Side-chain substitutions in a nanobody against a nuclease-like protein

The target is a nuclease-like protein from the Microgenomates group, and the sequence here may be just one domain of it.

Target sequence: MATETIRIDKSTEKVVRIIDGDTFEINGGIKVRLIGIDTPEMKNRNMTIDCFALEAKQKLESLLVGKEVFLIKDVSETDKYGRLLRYAFLGDEMINDTLVKGGYAKISTFPPDVKFKDQLLVSERQARESNSGLWSTCE

Starting nanobody (VHH): QVQLVESGGGLVQAEGSLRLSCLVSGDIGNPYAMGWYRQAPGKQREFVARIYFGDDIEYADSVRGRFTISKDNSKKTLYLQMGSLQPEDTAVYYCRLVGVGSYWGQGTQVTVSS

Modelled complex:
Amino acid sequence: MATETIRIDKSTEKVVRIIDGDTFEINGGIKVRLIGIDTPEMKNRNMTIDCFALEAKQKLESLLVGKEVFLIKDVSETDKYGRLLRYAFLGDEMINDTLVKGGYAKISTFPPDVKFKDQLLVSERQARESNSGLWSTCE
Amino acid sequence: QVQLVESGGGLVQAEGSLRLSCLVSGDIGNPYAMGWYRQAPGKQREFVARIYFGDDIEYADSVRGRFTISKDNSKKTLYLQMGSLQPEDTAVYYCRLVGVGSYWGQGTQVTVSS
């Protein structure tokens, strides 16, 4: 009798579709909002798409669609809309930071979910100084 | 500047144990993740184990149940306790730290004899 004991893994979640550059859907119809960042909006006031909004959404699609991600919370479980507030990982890559480093997102933090505020600020400054993504394309 | 220094590698017989250490120096802030990777001769570097900032842990299937990752924040040290070692575990083992920057150690050789 041999039983292979699986250690307690944090569950991965399969990404089924991207809603916009900072929001995606996992199995079960559950929406995830990436902590600490804000991407240009796919639908702003007056039916226009913000500059770089499509690029941010497409970047997140290329990174996550069909992948399994590790989702780790800060303090809050959900926002007021019921979306899971998470940092998302592919392996050891934190997607929140990847989007900021690439100029797909600006930092946007709200207490109490501020664990990586300083790190994301560094990444945003680097993206701005290198004219990455939205920092070169948008005014 | 950030440095990662692995130690604890060596020669061990099959079914034996080793404990690897990774001493972290420099200002690393709050890392997103720290982990171990390994590379056998002629193969690509592969994931072994990772601990995330919230202390969630992930293992590769090939080591699950045999290896244990842990950390001691006061000593700035990441550990890999390797048990039930087999010849296929022979590799150079690398420590990795990921945050705003990404860092690798120089590696420590683990050799498991049959």

The site on the target spans strand residues F70, I72, Y87 and F89, loop residues including R7, K10, G91, D92, M94, K115 and F116, and helix residues including D97, K101 and Q119. Numbering runs sequentially along each chain and follows no antibody scheme. All structures here are computed models, and every binding outcome is a prediction drawn from them, not a measurement. Each mutant is made from the current lead, initially the starting nanobody, and compared with it.

1. Y32S replaces a CDR1 tyrosine that lies against the target's F89, M94, D97, F116 and Q119 and hydrogen-bonds to D97. Think of Y32S as a predicted downgrade to binding, and it is set aside. Serine keeps only F89 and F116, while the binder's N30 and V100 lose hydrogen bonds to the target. So short a side chain probably cannot both fill this space and reach D97.

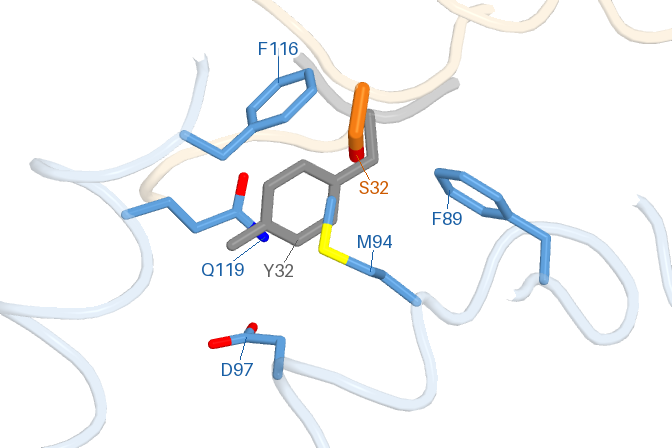
Y32S beside target F89, M94, D97, F116 and Q119, with the old side chain gray, the new one orange and target residues blue. Dashes in these pictures mark polar contacts in a single prediction; a bond that most other predictions lack is treated as absent in the text.

2. Y32H puts a smaller, more polar ring in place of the same tyrosine, the partner of target D97. Where this substitution is made, predicted affinity falls sharply, so tyrosine stays. Histidine touches target F89, M94 and F116 and hydrogen-bonds to Q119 and the D92 backbone, but loses D97. Those new bonds apparently cannot replace what tyrosine offers, though the contacts do not explain why histidine fares worse than serine.

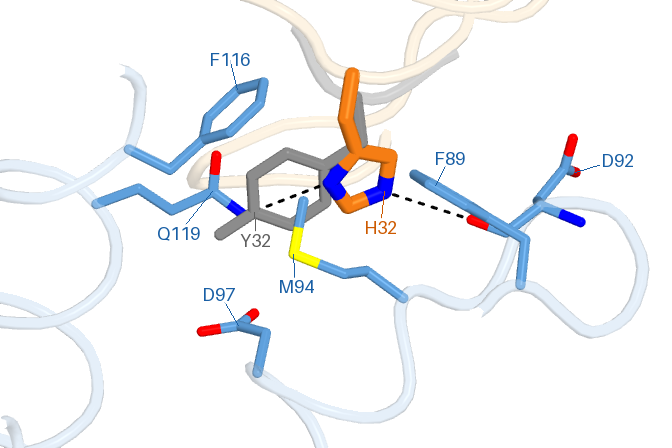
Y32H with target F89, D92, M94, D97, F116 and Q119.

3. Y52G removes a CDR2 side chain that covers target F70, I72 and F89 and hydrogen-bonds to the G91 backbone. The binding prediction is much weaker than for the current lead, and the mutant is dropped. It cannot be placed reliably on the target, so no new contacts can be read. Stripping the ring from this hydrophobic patch likely removes a major anchor.

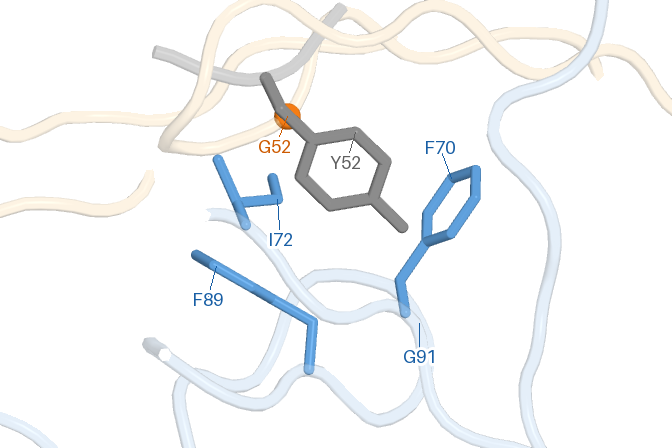
Y52G, laid onto the earlier design's pose, with target F70, I72, F89 and G91.

4. E58Q neutralizes a CDR2 glutamate that rests against target F70. Seemingly, this mutant's predicted affinity is higher, and it becomes the current lead. Glutamine only grazes target D9, T12 and F70, while the binder's Y52 gains contact with G91. The benefit may come from removing a negative charge near the acidic D9 and the nonpolar F70.

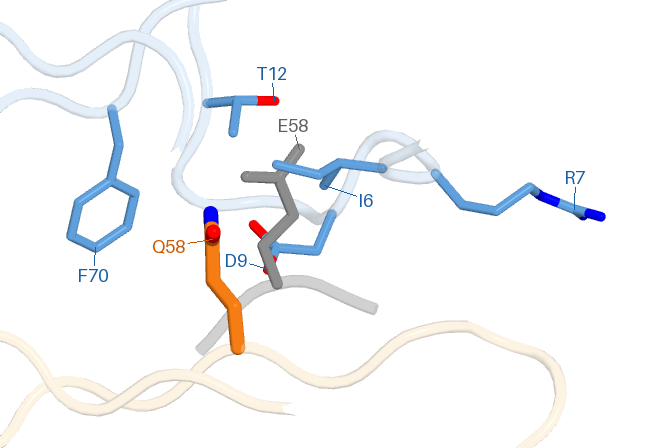
E58Q with target I6, R7, D9, T12 and F70.

5. Y52F removes the hydroxyl from the tyrosine that contacts target F70, I72, F89 and G91. As for binding, the mutant is predicted to hold the target about as well as the current lead, which keeps its place. Phenylalanine retains F70, I72 and F89 but gives up G91 and its hydrogen bond. The ring therefore seems to supply most of this position's value.

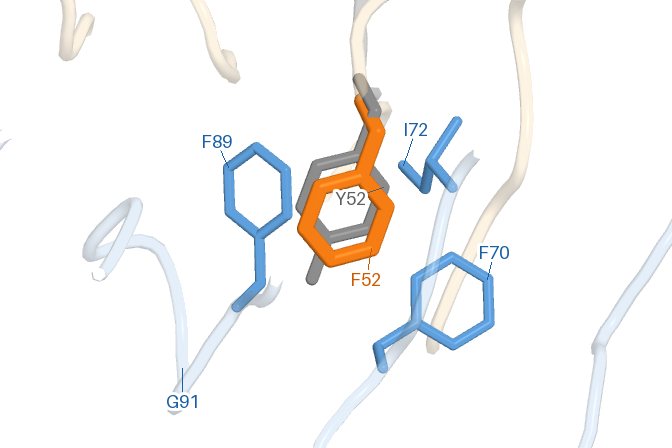
Y52F with target F70, I72, F89 and G91.

6. G99N adds a side chain to a CDR3 glycine that only brushes target D97 and K101. Think of G99N as an upgrade to predicted binding, carried forward alongside E58Q. Asparagine hydrogen-bonds to target Q119, although the binder's Y52 loses some contact with G91. The new bond may help, but so may simply replacing a flexible glycine, which can steady a loop.

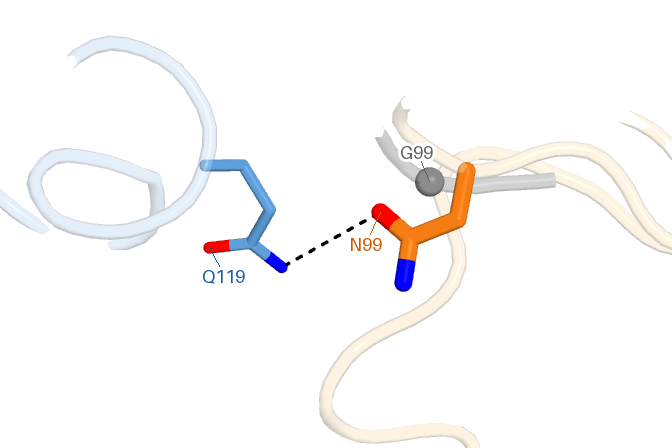
G99N with target Q119.

7. Y32H is now made in a lead carrying Q58 and N99, where the tyrosine still touches target F89, M94, D97, F116 and Q119. With histidine here, modeled affinity drops steeply, and the mutant is discarded. Histidine keeps most of the packing but hydrogen-bonds to Q119 instead of D97, and the binder's R50 gains a salt bridge to target D92. Every replacement at position 32 loses the D97 hydrogen bond, which suggests that tyrosine's reach and hydroxyl matter.

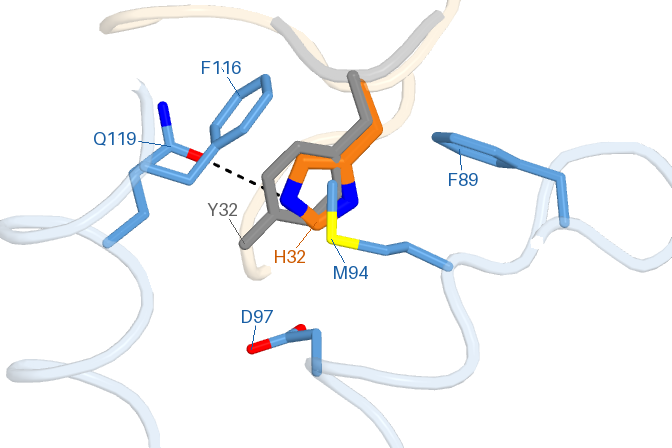
Y32H with target F89, M94, D97, F116 and Q119.

8. D56W exchanges a CDR2 aspartate, which touches target K10 and F70 and forms a salt bridge with K10, for tryptophan. The predicted call is improved binding, and this mutant takes over as the current lead. Tryptophan spreads across target R7, K10, F70 and I72, while the binder's R50 gains a salt bridge to D92. A broad ring can cover both hydrophobic residues and the long stems of arginine and lysine, plausibly outweighing the lost K10 ion pair.

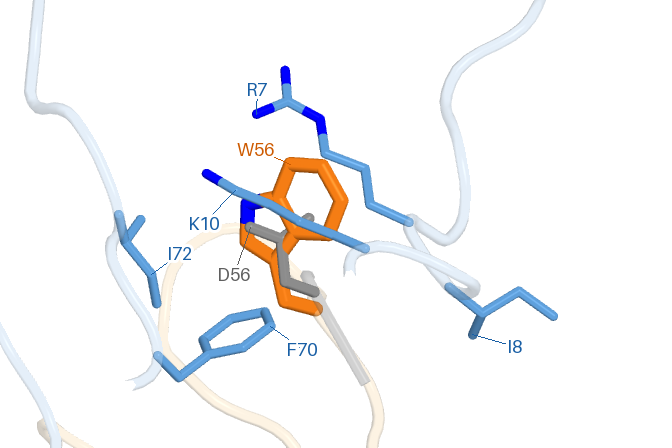
D56W with target R7, I8, K10, F70 and I72.

9. G54E places an acid at a CDR2 glycine that makes only glancing contact with target R7. This mutant's computed affinity appears about the same as the current lead's, so it is not adopted. Glutamate forms a salt bridge with target K115. Such pairs often add little at a protein surface, because both charges must give up favorable contact with water.

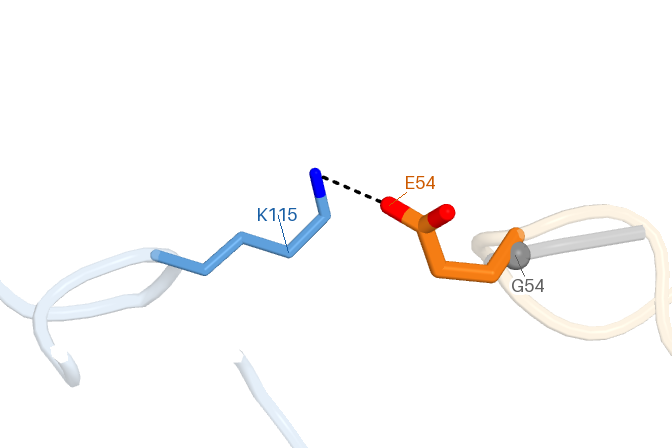
G54E with target K115.

10. I57L alters a CDR2 isoleucine that touches target I6 and shares a backbone-to-backbone hydrogen bond with R7. On binding, the prediction is roughly a tie, and isoleucine stays. Leucine loses both interactions and meets target I8 instead. This edge of the site seems to tolerate trading one hydrophobic neighbor for another.

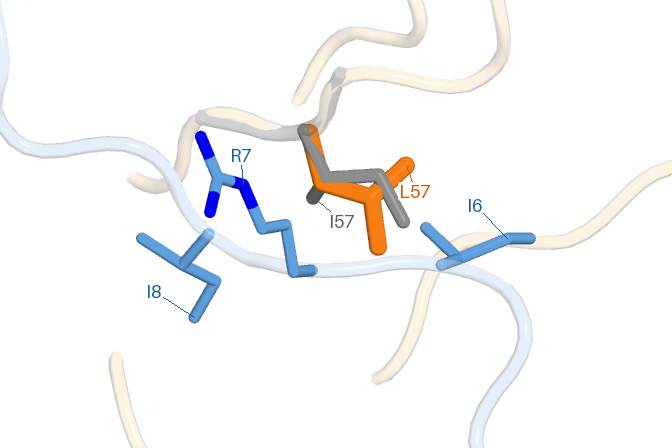
I57L with target I6, R7 and I8.

11. Y52E substitutes an acid for the tyrosine over target F70, I72 and F89, which also bonds to the G91 backbone. Think of Y52E as a severe downgrade to expected binding, and it goes no further. As with glycine, the model finds no trustworthy way to seat the binder. Glutamate lacks the ring and would press a charge against nonpolar residues, both likely costs.

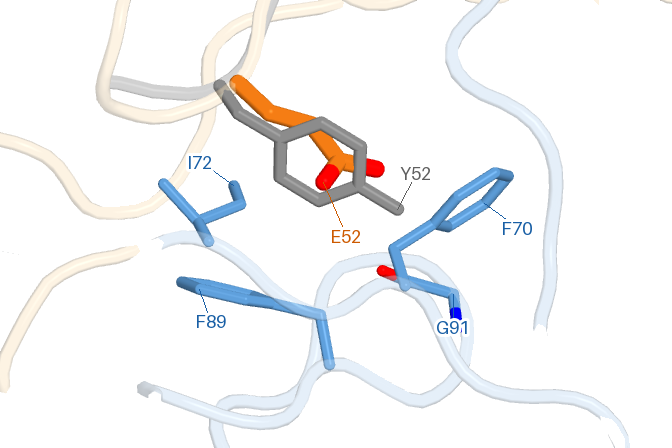
Y52E, laid onto the earlier design's pose, with target F70, I72, F89 and G91.

12. Y52F is made in the lead that now includes W56, with the tyrosine's neighbors still target F70, I72, F89 and the G91 backbone. Where the hydroxyl is removed, predicted affinity is essentially preserved, and the current lead stands. Phenylalanine keeps the hydrophobic contacts without the G91 bond, and the binder's R50 trades its D92 salt bridge for simple contact. Taken together, the mutants at position 52 point to a need for the ring alone.

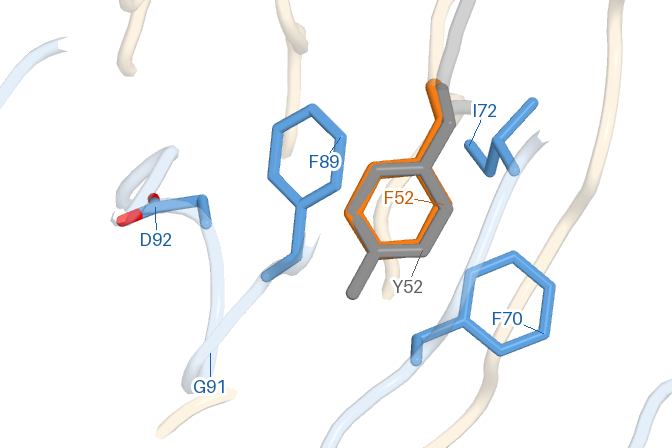
Y52F with target F70, I72, F89, G91 and D92.

13. F53V shrinks a CDR2 phenylalanine nestled among target I72, Y87, F89, K115 and F116. The modeled verdict is weakened binding, so phenylalanine is retained. Valine still touches F89, K115 and F116 but falls short of I72 and Y87. It is hydrophobic, yet probably has the wrong size and shape for this aromatic-rich pocket.

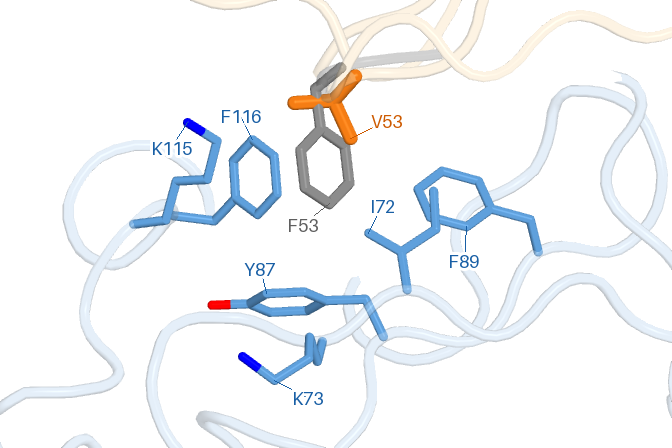
F53V with target I72, K73, Y87, F89, K115 and F116.

14. F53M puts a long, flexible side chain in place of that same ring between target I72, Y87, F89, K115 and F116. Seemingly, predicted affinity is far lower, and the current lead is unchanged. Methionine reaches all the same neighbors, although the binder's N99 loses its hydrogen bond to target Q119. A flat, rigid ring may fit here in a way neither replacement can, but the contacts leave unclear why methionine does worse than valine.

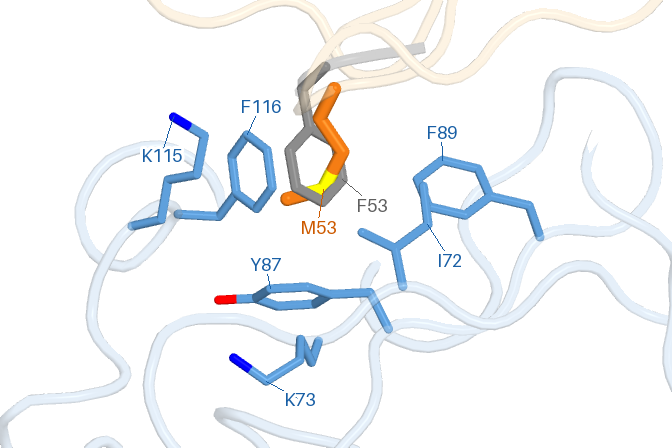
F53M with target I72, K73, Y87, F89, K115 and F116.

15. N99T replaces the CDR3 asparagine that hydrogen-bonds to target Q119. As to binding, this mutant is expected to behave much like the current lead, so N99 remains. Threonine only skims target D97, K101 and Q119, and the binder's G54 gains a backbone hydrogen bond to R7. That gain could offset the lost bond, or the advantage of G99N may lie mostly in having a small side chain in place of glycine.

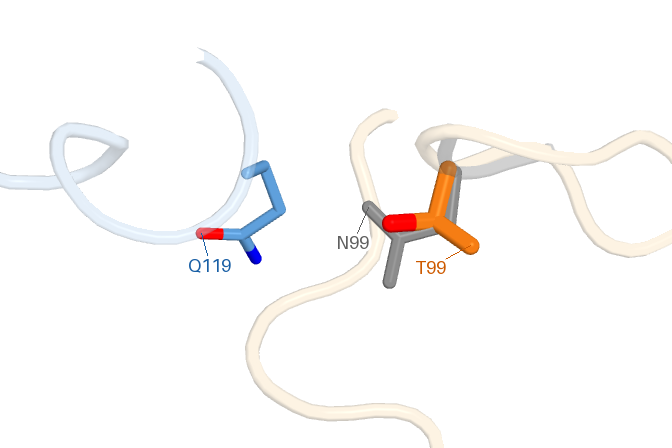
N99T with target Q119.

The best design overall carries E58Q, G99N and D56W. It is predicted to bind far better than the starting nanobody, and its interface is modeled with confidence.

Final sequence: QVQLVESGGGLVQAEGSLRLSCLVSGDIGNPYAMGWYRQAPGKQREFVARIYFGDWIQYADSVRGRFTISKDNSKKTLYLQMGSLQPEDTAVYYCRLVNVGSYWGQGTQVTVSS

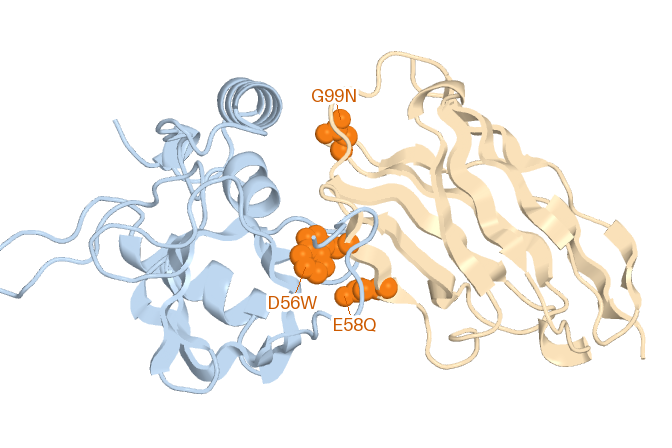
The whole final complex, with the target pale blue, the binder pale orange and the side chains that differ from the start as orange spheres.

For this target, the predictions favor a binder that lays aromatic rings over the hydrophobic surface formed by F70, I72, Y87, F89 and F116. Binder position 32 prefers tyrosine, which also reaches target D97. Position 52 takes tyrosine or phenylalanine, and position 53 prefers phenylalanine. Tryptophan at 56 extends the cover toward target R7 and K10.

Around this core, the predictions favor neutral glutamine over glutamate at binder position 58 and a small polar residue, asparagine or threonine, at 99. Positions 54 and 57 tolerate the substitutions tried. The binder's Y37, R50 and R96 engage target D92, and its N30 and V100 also contact the target, but their importance is untested. The changes to avoid are shrinking the core rings, swapping them for a flexible chain, or putting a charge at 52, and an added salt bridge or hydrogen bond is not enough by itself to raise predicted affinity.